# Nanobody substitutions against an antitoxin toxin-binding domain

The target was an Actinomycetes protein containing an antitoxin Xre/MbcA/ParS-like toxin-binding domain.

Target sequence: MSLAPGGPRHRTDSVMIDTADIVRELNDLLTPRIVAGMAGKKDPGQARKWANGSLAVPPPEQERLRFAYDLLKQIESAHRRSVAQAWAITVNPRLGYTTPVKAIREERFNEAAAAMRALLEEAYDG

Starting nanobody, numbered sequentially along the chain: QVQLQESGGGLVQAGGSLRLSCAASRSGYEIILMNWYRQPPGMQRELVATIITSGITSYADSVKGRFTISRDRARNTVYLQMNSLKPEDTGVYYCNALAQNPRSGSYKFYWGQGTQVTVSS

Predicted complex (target, then binder):
Amino acid sequence: MSLAPGGPRHRTDSVMIDTADIVRELNDLLTPRIVAGMAGKKDPGQARKWANGSLAVPPPEQERLRFAYDLLKQIESAHRRSVAQAWAITVNPRLGYTTPVKAIREERFNEAAAAMRALLEEAYDG
Amino acid sequence: QVQLQESGGGLVQAGGSLRLSCAASRSGYEIILMNWYRQPPGMQRELVATIITSGITSYADSVKGRFTISRDRARNTVYLQMNSLKPEDTGVYYCNALAQNPRSGSYKFYWGQGTQVTVSS
Repeated sequence: MSLAPGGPRHRTDSVMIDTADIVRELNDLLTPRIVAGMAGKKDPGQARKWANGSLAVPPPEQERLRFAYDLLKQIESAHRRSVAQAWAITVNPRLGYTTPVKAIREERFNEAAAAMRALLEEAYDG
Repeated sequence: QVQLQESGGGLVQAGGSLRLSCAASRSGYEIILMNWYRQPPGMQRELVATIITSGITSYADSVKGRFTISRDRARNTVYLQMNSLKPEDTGVYYCNALAQNPRSGSYKFYWGQGTQVTVSS
């Protein structure tokens, strides 16, 4: 028996991937501390509770986390896990020498997406 | 641009050890990650190990527990400590870096020239 997603459906949920599963994958890729920080939280326990489903992810935090998931999965698909990990946490000249994680925390989504596209278009041979 | 120089290859008996070095000579570029690849005789190049800017490492299954990648940030040098070597580890080992131009933000993979590792039985 499968459980239906709880609560009202958000437009970013059109892919219908459960938020807890997204957070679990992000925690695995970036660690709970970084995931919580990307969502604007100080406590890594928030990211762990989101991943195990014991705490709902509020909509603003969900937007940032789903955006990050989409970008990092594209990088992982085009290259590999280690490239996505490295890109997310490395200062980036295209982002004013901030990291993509910080840019996403600050909701600089267009800038983060453009920086990701540059990686995909330019770093082809991996 | 980034220049990579490998060293430390050679001939070694099975069960022995070697330490490869890769010196990166380029100021200003942001090195996002460093890889070791190897090309066994008559085969395609394969990824062996990766280290990213935070120090997280990853390894091919065939070398886990025997090889260790590490970095000396001060010298811009990456090492591959290879223990318990097997004849199957024979090949040309290449250093590789993904780096970003500090002004344009352009990305490129850079390759070293390779260093031969031969493991005899």

All structures and effects on binding here were computational predictions, not measurements.

## Contacts across the CDRs

In the first step, I32K/Y107D/F109Y was predicted to weaken binding sharply against the baseline, the best design so far. Binder I32 in CDR1 had rested against target A86. In CDR3, Y107 had hydrogen-bonded to target W87 and N92 within a largely nonpolar site, while F109 lay against target H79, A123 and D125. The variant could not be placed reliably. Putting charges on nonpolar surfaces was a plausible cause, though no substitution could be singled out.

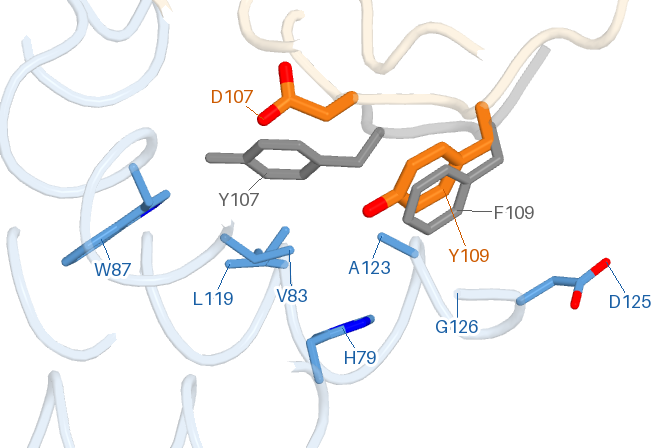
Y107D and F109Y, laid onto the earlier design's pose near target H79, W87, L119 and A123, with old side chains gray, new ones orange and target residues blue. These views use one predicted model apiece and draw its polar contacts as dashes; the text follows the consensus of the predictions, so the two can differ.

T50E/G105L against the baseline was roughly a tie in predicted binding. In CDR2, E50 replaced a hydrogen bond to target R80 with a salt bridge and also hydrogen-bonded to target S82. In CDR3, L105 leaned on target P93 and R94, where glycine had made a backbone hydrogen bond to R94. Hydrogen bonds from binder N35, P102 and Y107 to target R80, Y97 and E122, respectively, disappeared, perhaps cancelling the gains. The baseline stayed.

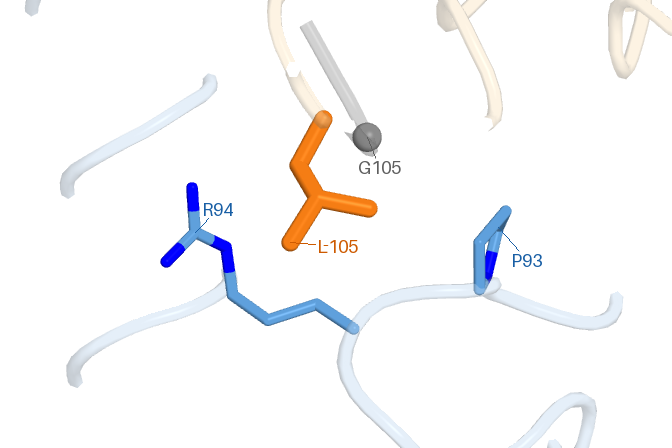
G105L beside target P93 and R94.

After L33P/S54R, the modelled interface was plausibly far less stable, and the pair was dropped. Binder L33 in CDR1 had covered target V83 and A86, whereas S54 in CDR2 only grazed target I89. No dependable binding arrangement emerged. Proline may have removed hydrophobic contact and distorted the backbone, but the arginine could also have contributed.

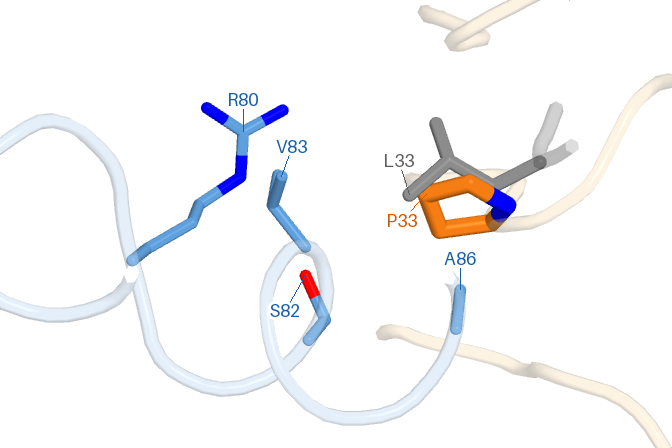
L33P near target R80, S82, V83 and A86.

G105D was predicted to be strongly unfavorable for binding and was discarded. Binder G105 had hydrogen-bonded through its backbone to target R94, and the variant had no trustworthy placement. Leucine had been tolerated here alongside T50E, so bulk alone was an unlikely explanation. The contacts left the cause open, but a nearby arginine was evidently not enough to make aspartate suitable.

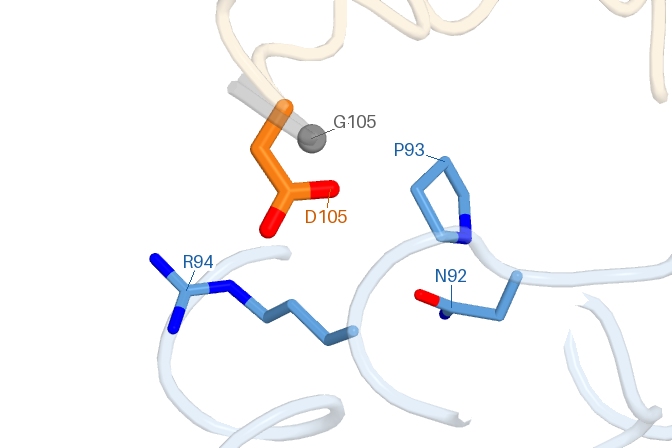
G105D near target N92, P93 and R94.

## The site around target W87 and the CDR2 rim

On this prediction, Y107A made binding much weaker, so tyrosine stayed. Its ring had nestled among target W87, A118, L119 and A123, with hydrogen bonds to W87 and N92 and a backbone bond to E122. Alanine managed only a backbone hydrogen bond with target A123, and new contacts elsewhere did not compensate. This isolated substitution suggested that the site needed a large ring with a polar tip.

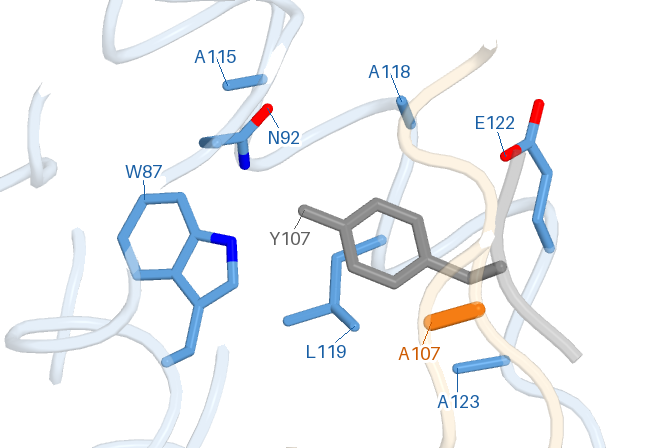
Y107A among target W87, N92, A118, L119, E122 and A123.

The S54L change hurt predicted binding badly and was rejected. Binder S54 had only brushed target I89, and leucine found no lasting partner. Binder T50 lost its hydrogen bond to target R80, and binder T53 lost its packing against target T90. CDR2 may have shifted, although these contacts hardly explained so large an effect.

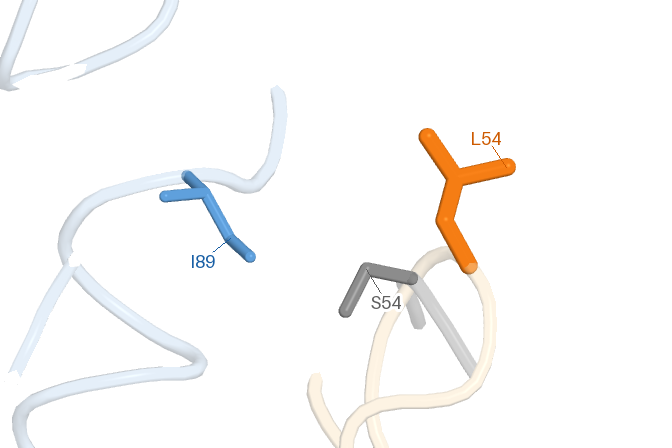
S54L near target I89.

In the computational screen, L33E/Q100N/N101Y was predicted to weaken binding greatly and was set aside. Glutamate put a charge where binder L33 had met nonpolar target V83 and A86. In CDR3, asparagine shortened Q100, which had hydrogen-bonded to target N92 and touched P93, while tyrosine enlarged N101, a marginal neighbor of that proline. With no reliable model of the complex, their effects could not be separated.

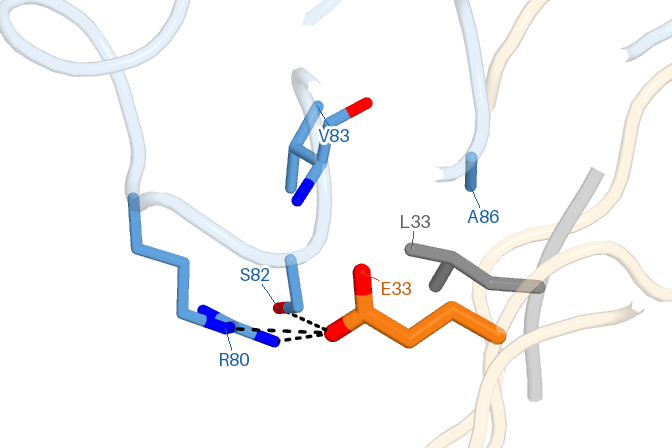
L33E near target R80, S82, V83 and A86.

S58L/Y107T against the baseline gave a large predicted advantage to the baseline. Binder S58 in CDR2 had scarcely reached target S82, while Y107 had filled the site beside target W87. The variant's position on the target was uncertain. Threonine, like alanine, lacked the ring and reach of tyrosine, a likely explanation, although S58L was never tested alone.

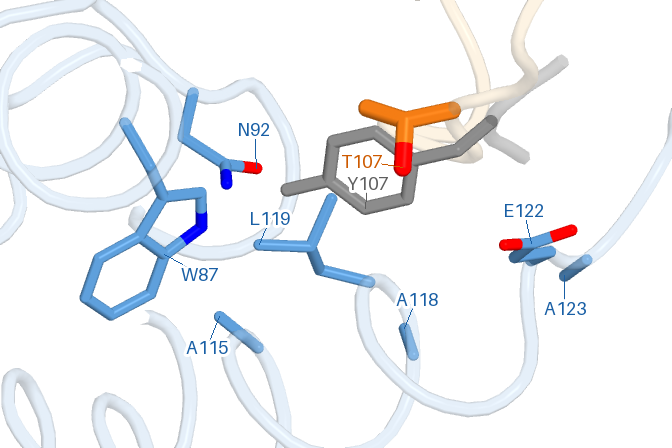
Y107T among target W87, N92, A118, L119, E122 and A123.

## CDR3 beside target R94 and E122

The modelled interface after S106D was plausibly less stable, and the baseline stood. Binder S106 had sat just within reach of target R94 and E122. Aspartate formed a salt bridge with R94 but also pressed against the negatively charged E122. Neighboring binder Y107 lost its backbone bond to E122 and its packing against target A123. Repulsion and the disturbed tyrosine probably outweighed the salt bridge.

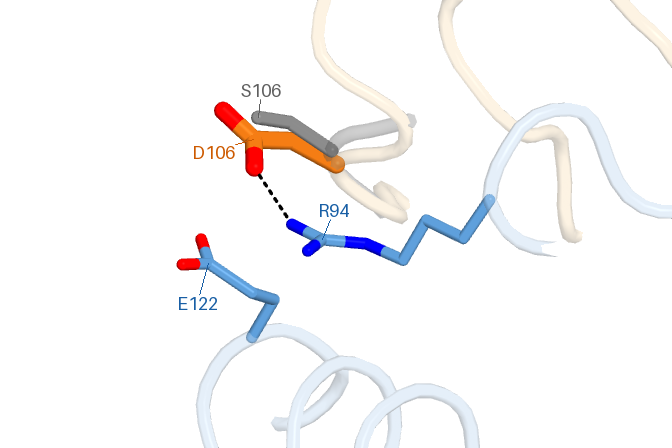
S106D beside target R94 and E122.

P102L/S106K was predicted to be favorable for binding and became the baseline. Binder L102 preserved proline's backbone hydrogen bond to target Y97, while K106 lay against target E122, which serine had only skimmed. A positive side chain beside that glutamate made chemical sense and fitted the aspartate result. However, no salt bridge appeared, and the benefit could have come from either substitution.

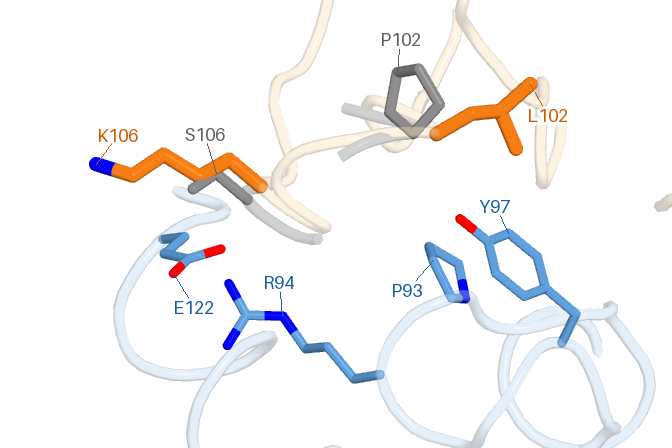
P102L and S106K near target P93, R94, Y97 and E122.

## Binder position 109 and the target's C-terminus

On the next prediction, I52F/S54A/F109Y made binding much weaker and was not kept. In CDR2, F52 retained isoleucine's contacts with target Q85 and A86 but lost S82, and A54 had no consistent partner. Binder Y109 gained a hydrogen bond to target H79 and touched Y124, but gave up phenylalanine's contacts with A123, D125 and G126. Binder Y107 also stopped packing against target W87. The lost packing may have mattered more than the added bond.

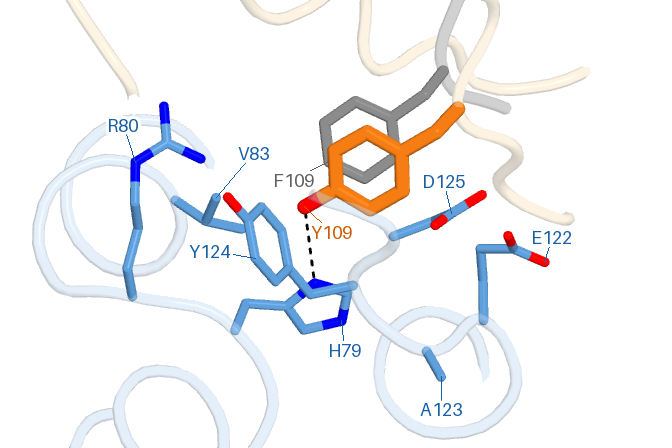
F109Y near target H79, A123, Y124 and D125.

The L98F/G105R/F109Y change hurt predicted binding severely and was also dropped. In CDR3, F98 reached target L119, which leucine had only approached. Binder R105 lay along target P93 and R94, bringing positive charges together in place of glycine's backbone bond. Binder Y109 largely disengaged, and Q100 lost its hydrogen bond to target N92. Repulsion and lost contacts were both plausible causes. Every F109Y variant had fared poorly, though always with other substitutions present.

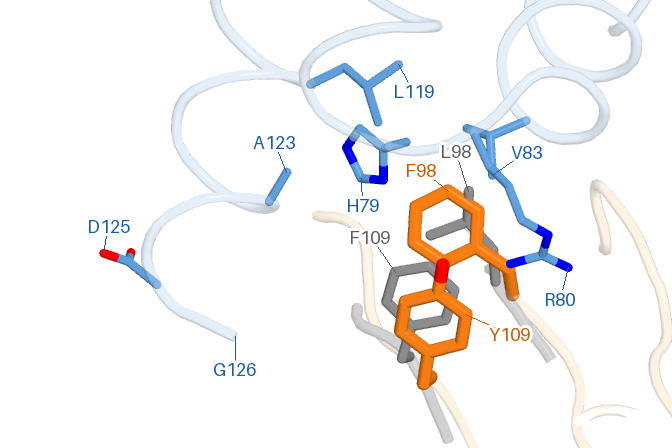
F109Y and L98F near target H79, V83, L119, A123 and D125.

In the screen, E30H/S104W/F109H was predicted to weaken binding, leaving the baseline in place. In CDR1, H30 met target V91, where glutamate had lightly touched T90. In CDR3, W104 made a backbone hydrogen bond to target R94, which serine had only grazed. Binder H109 retained just a faint contact with target A123, and Y107 lost both its bond and its packing with target W87. Weaker contacts at these aromatic positions probably outweighed the additions.

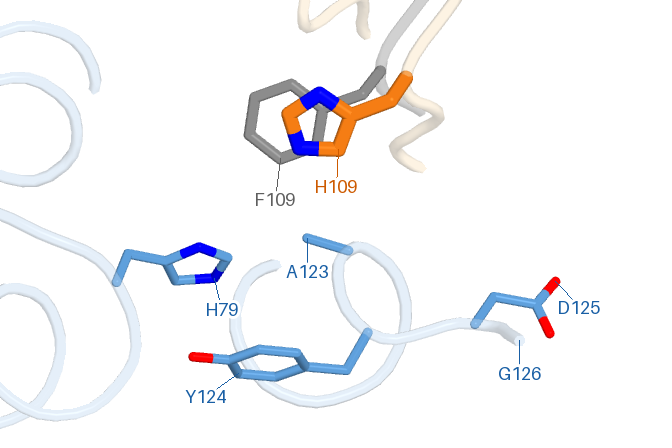
F109H near target H79, A123, Y124, D125 and G126.

## Target residues 80–90 and E122

T50E/T53N/I56D against the baseline gave the predicted advantage to the variant, which became the new baseline. Binder T50 had by now only rested against target S82. E50 hydrogen-bonded to that serine and formed a salt bridge with target R80, although binder N35 lost its bond to R80. Binder N53 kept threonine's hydrogen bond to target T90, and D56 lost isoleucine's slight contact with target Q85. The salt bridge was an appealing explanation, but T50E had earlier been part of a tie and was never isolated.

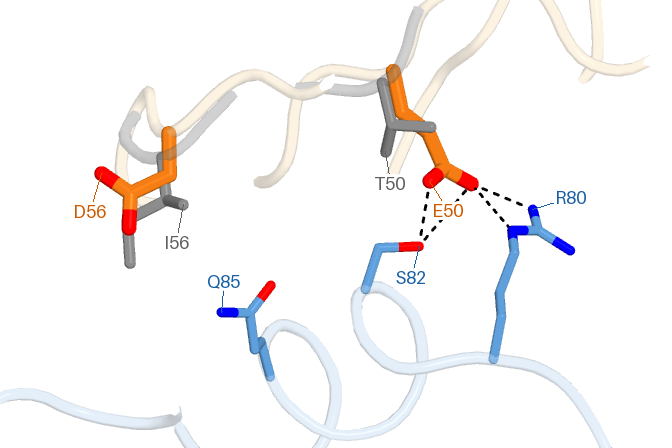
T50E and I56D near target R80, S82 and Q85.

After K106R, the modelled interface was plausibly about as stable as before, and lysine was retained. Both binder side chains lay against target E122, suggesting that either long, positively charged residue suited this position.

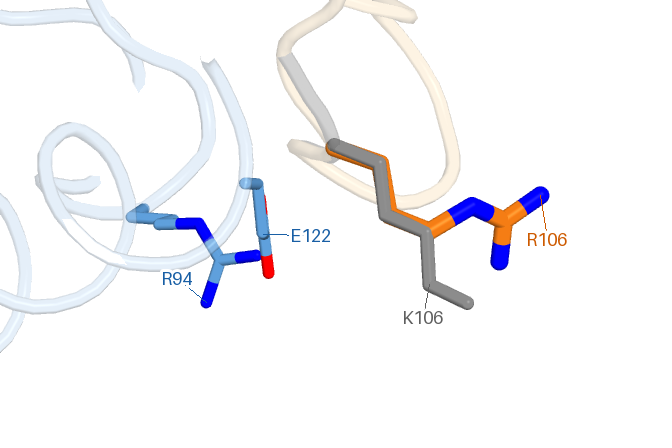
K106R beside target R94 and E122.

I32L was predicted to be favorable for binding and was carried forward. Binder I32 had touched only target A86, whereas leucine also reached W87 and T90. Branching farther from the backbone may have let it fit this patch better. Isoleucine had reached the same residues in the T50E/G105L tie, so those contacts alone were not a full explanation.

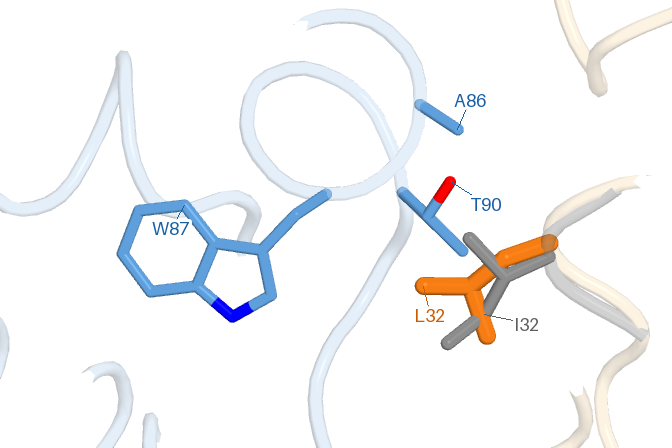
I32L against target A86, W87 and T90.

## What this target wants from a binder

The best design combined I32L/T50E/T53N/I56D/P102L/S106K. It had a confidently modelled interface and was predicted to bind far better than the starting nanobody.

Final sequence: QVQLQESGGGLVQAGGSLRLSCAASRSGYEILLMNWYRQPPGMQRELVAEIINSGDTSYADSVKGRFTISRDRARNTVYLQMNSLKPEDTGVYYCNALAQNLRSGKYKFYWGQGTQVTVSS

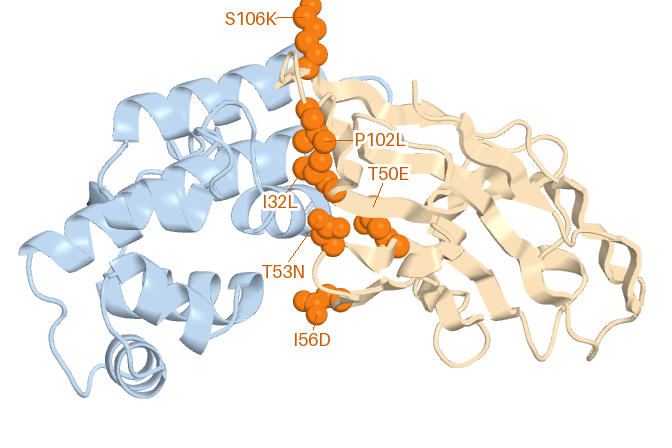
The whole final complex, with the target pale blue, the binder pale orange and side chains that differ from the start as orange spheres.

The predictions favored keeping binder Y107, with its ring against target W87, A118 and L119 and its hydrogen bonds to W87 and N92. They also favored leucine at binder position 32, facing target A86, W87 and T90. With less direct support, they favored nonpolar binder L33 and I52 around target A86, F109 against target H79 and the C-terminus, and Q100 bonding to target N92.

The preferred designs placed binder glutamate at 50 beside target R80, and lysine at 106 beside target E122, where arginine did about as well. They also preserved backbone bonds from binder positions 102 and 105 to target Y97 and R94.

The clearest binder changes to avoid were shrinking Y107, placing aspartate at 105 or 106, and putting leucine at 54. Charges at 32 or 33, proline at 33 and more polar rings at 109 were disfavored only in combinations. Overall, the predictions favored closer packing and complementary charges that left the Y107 site intact.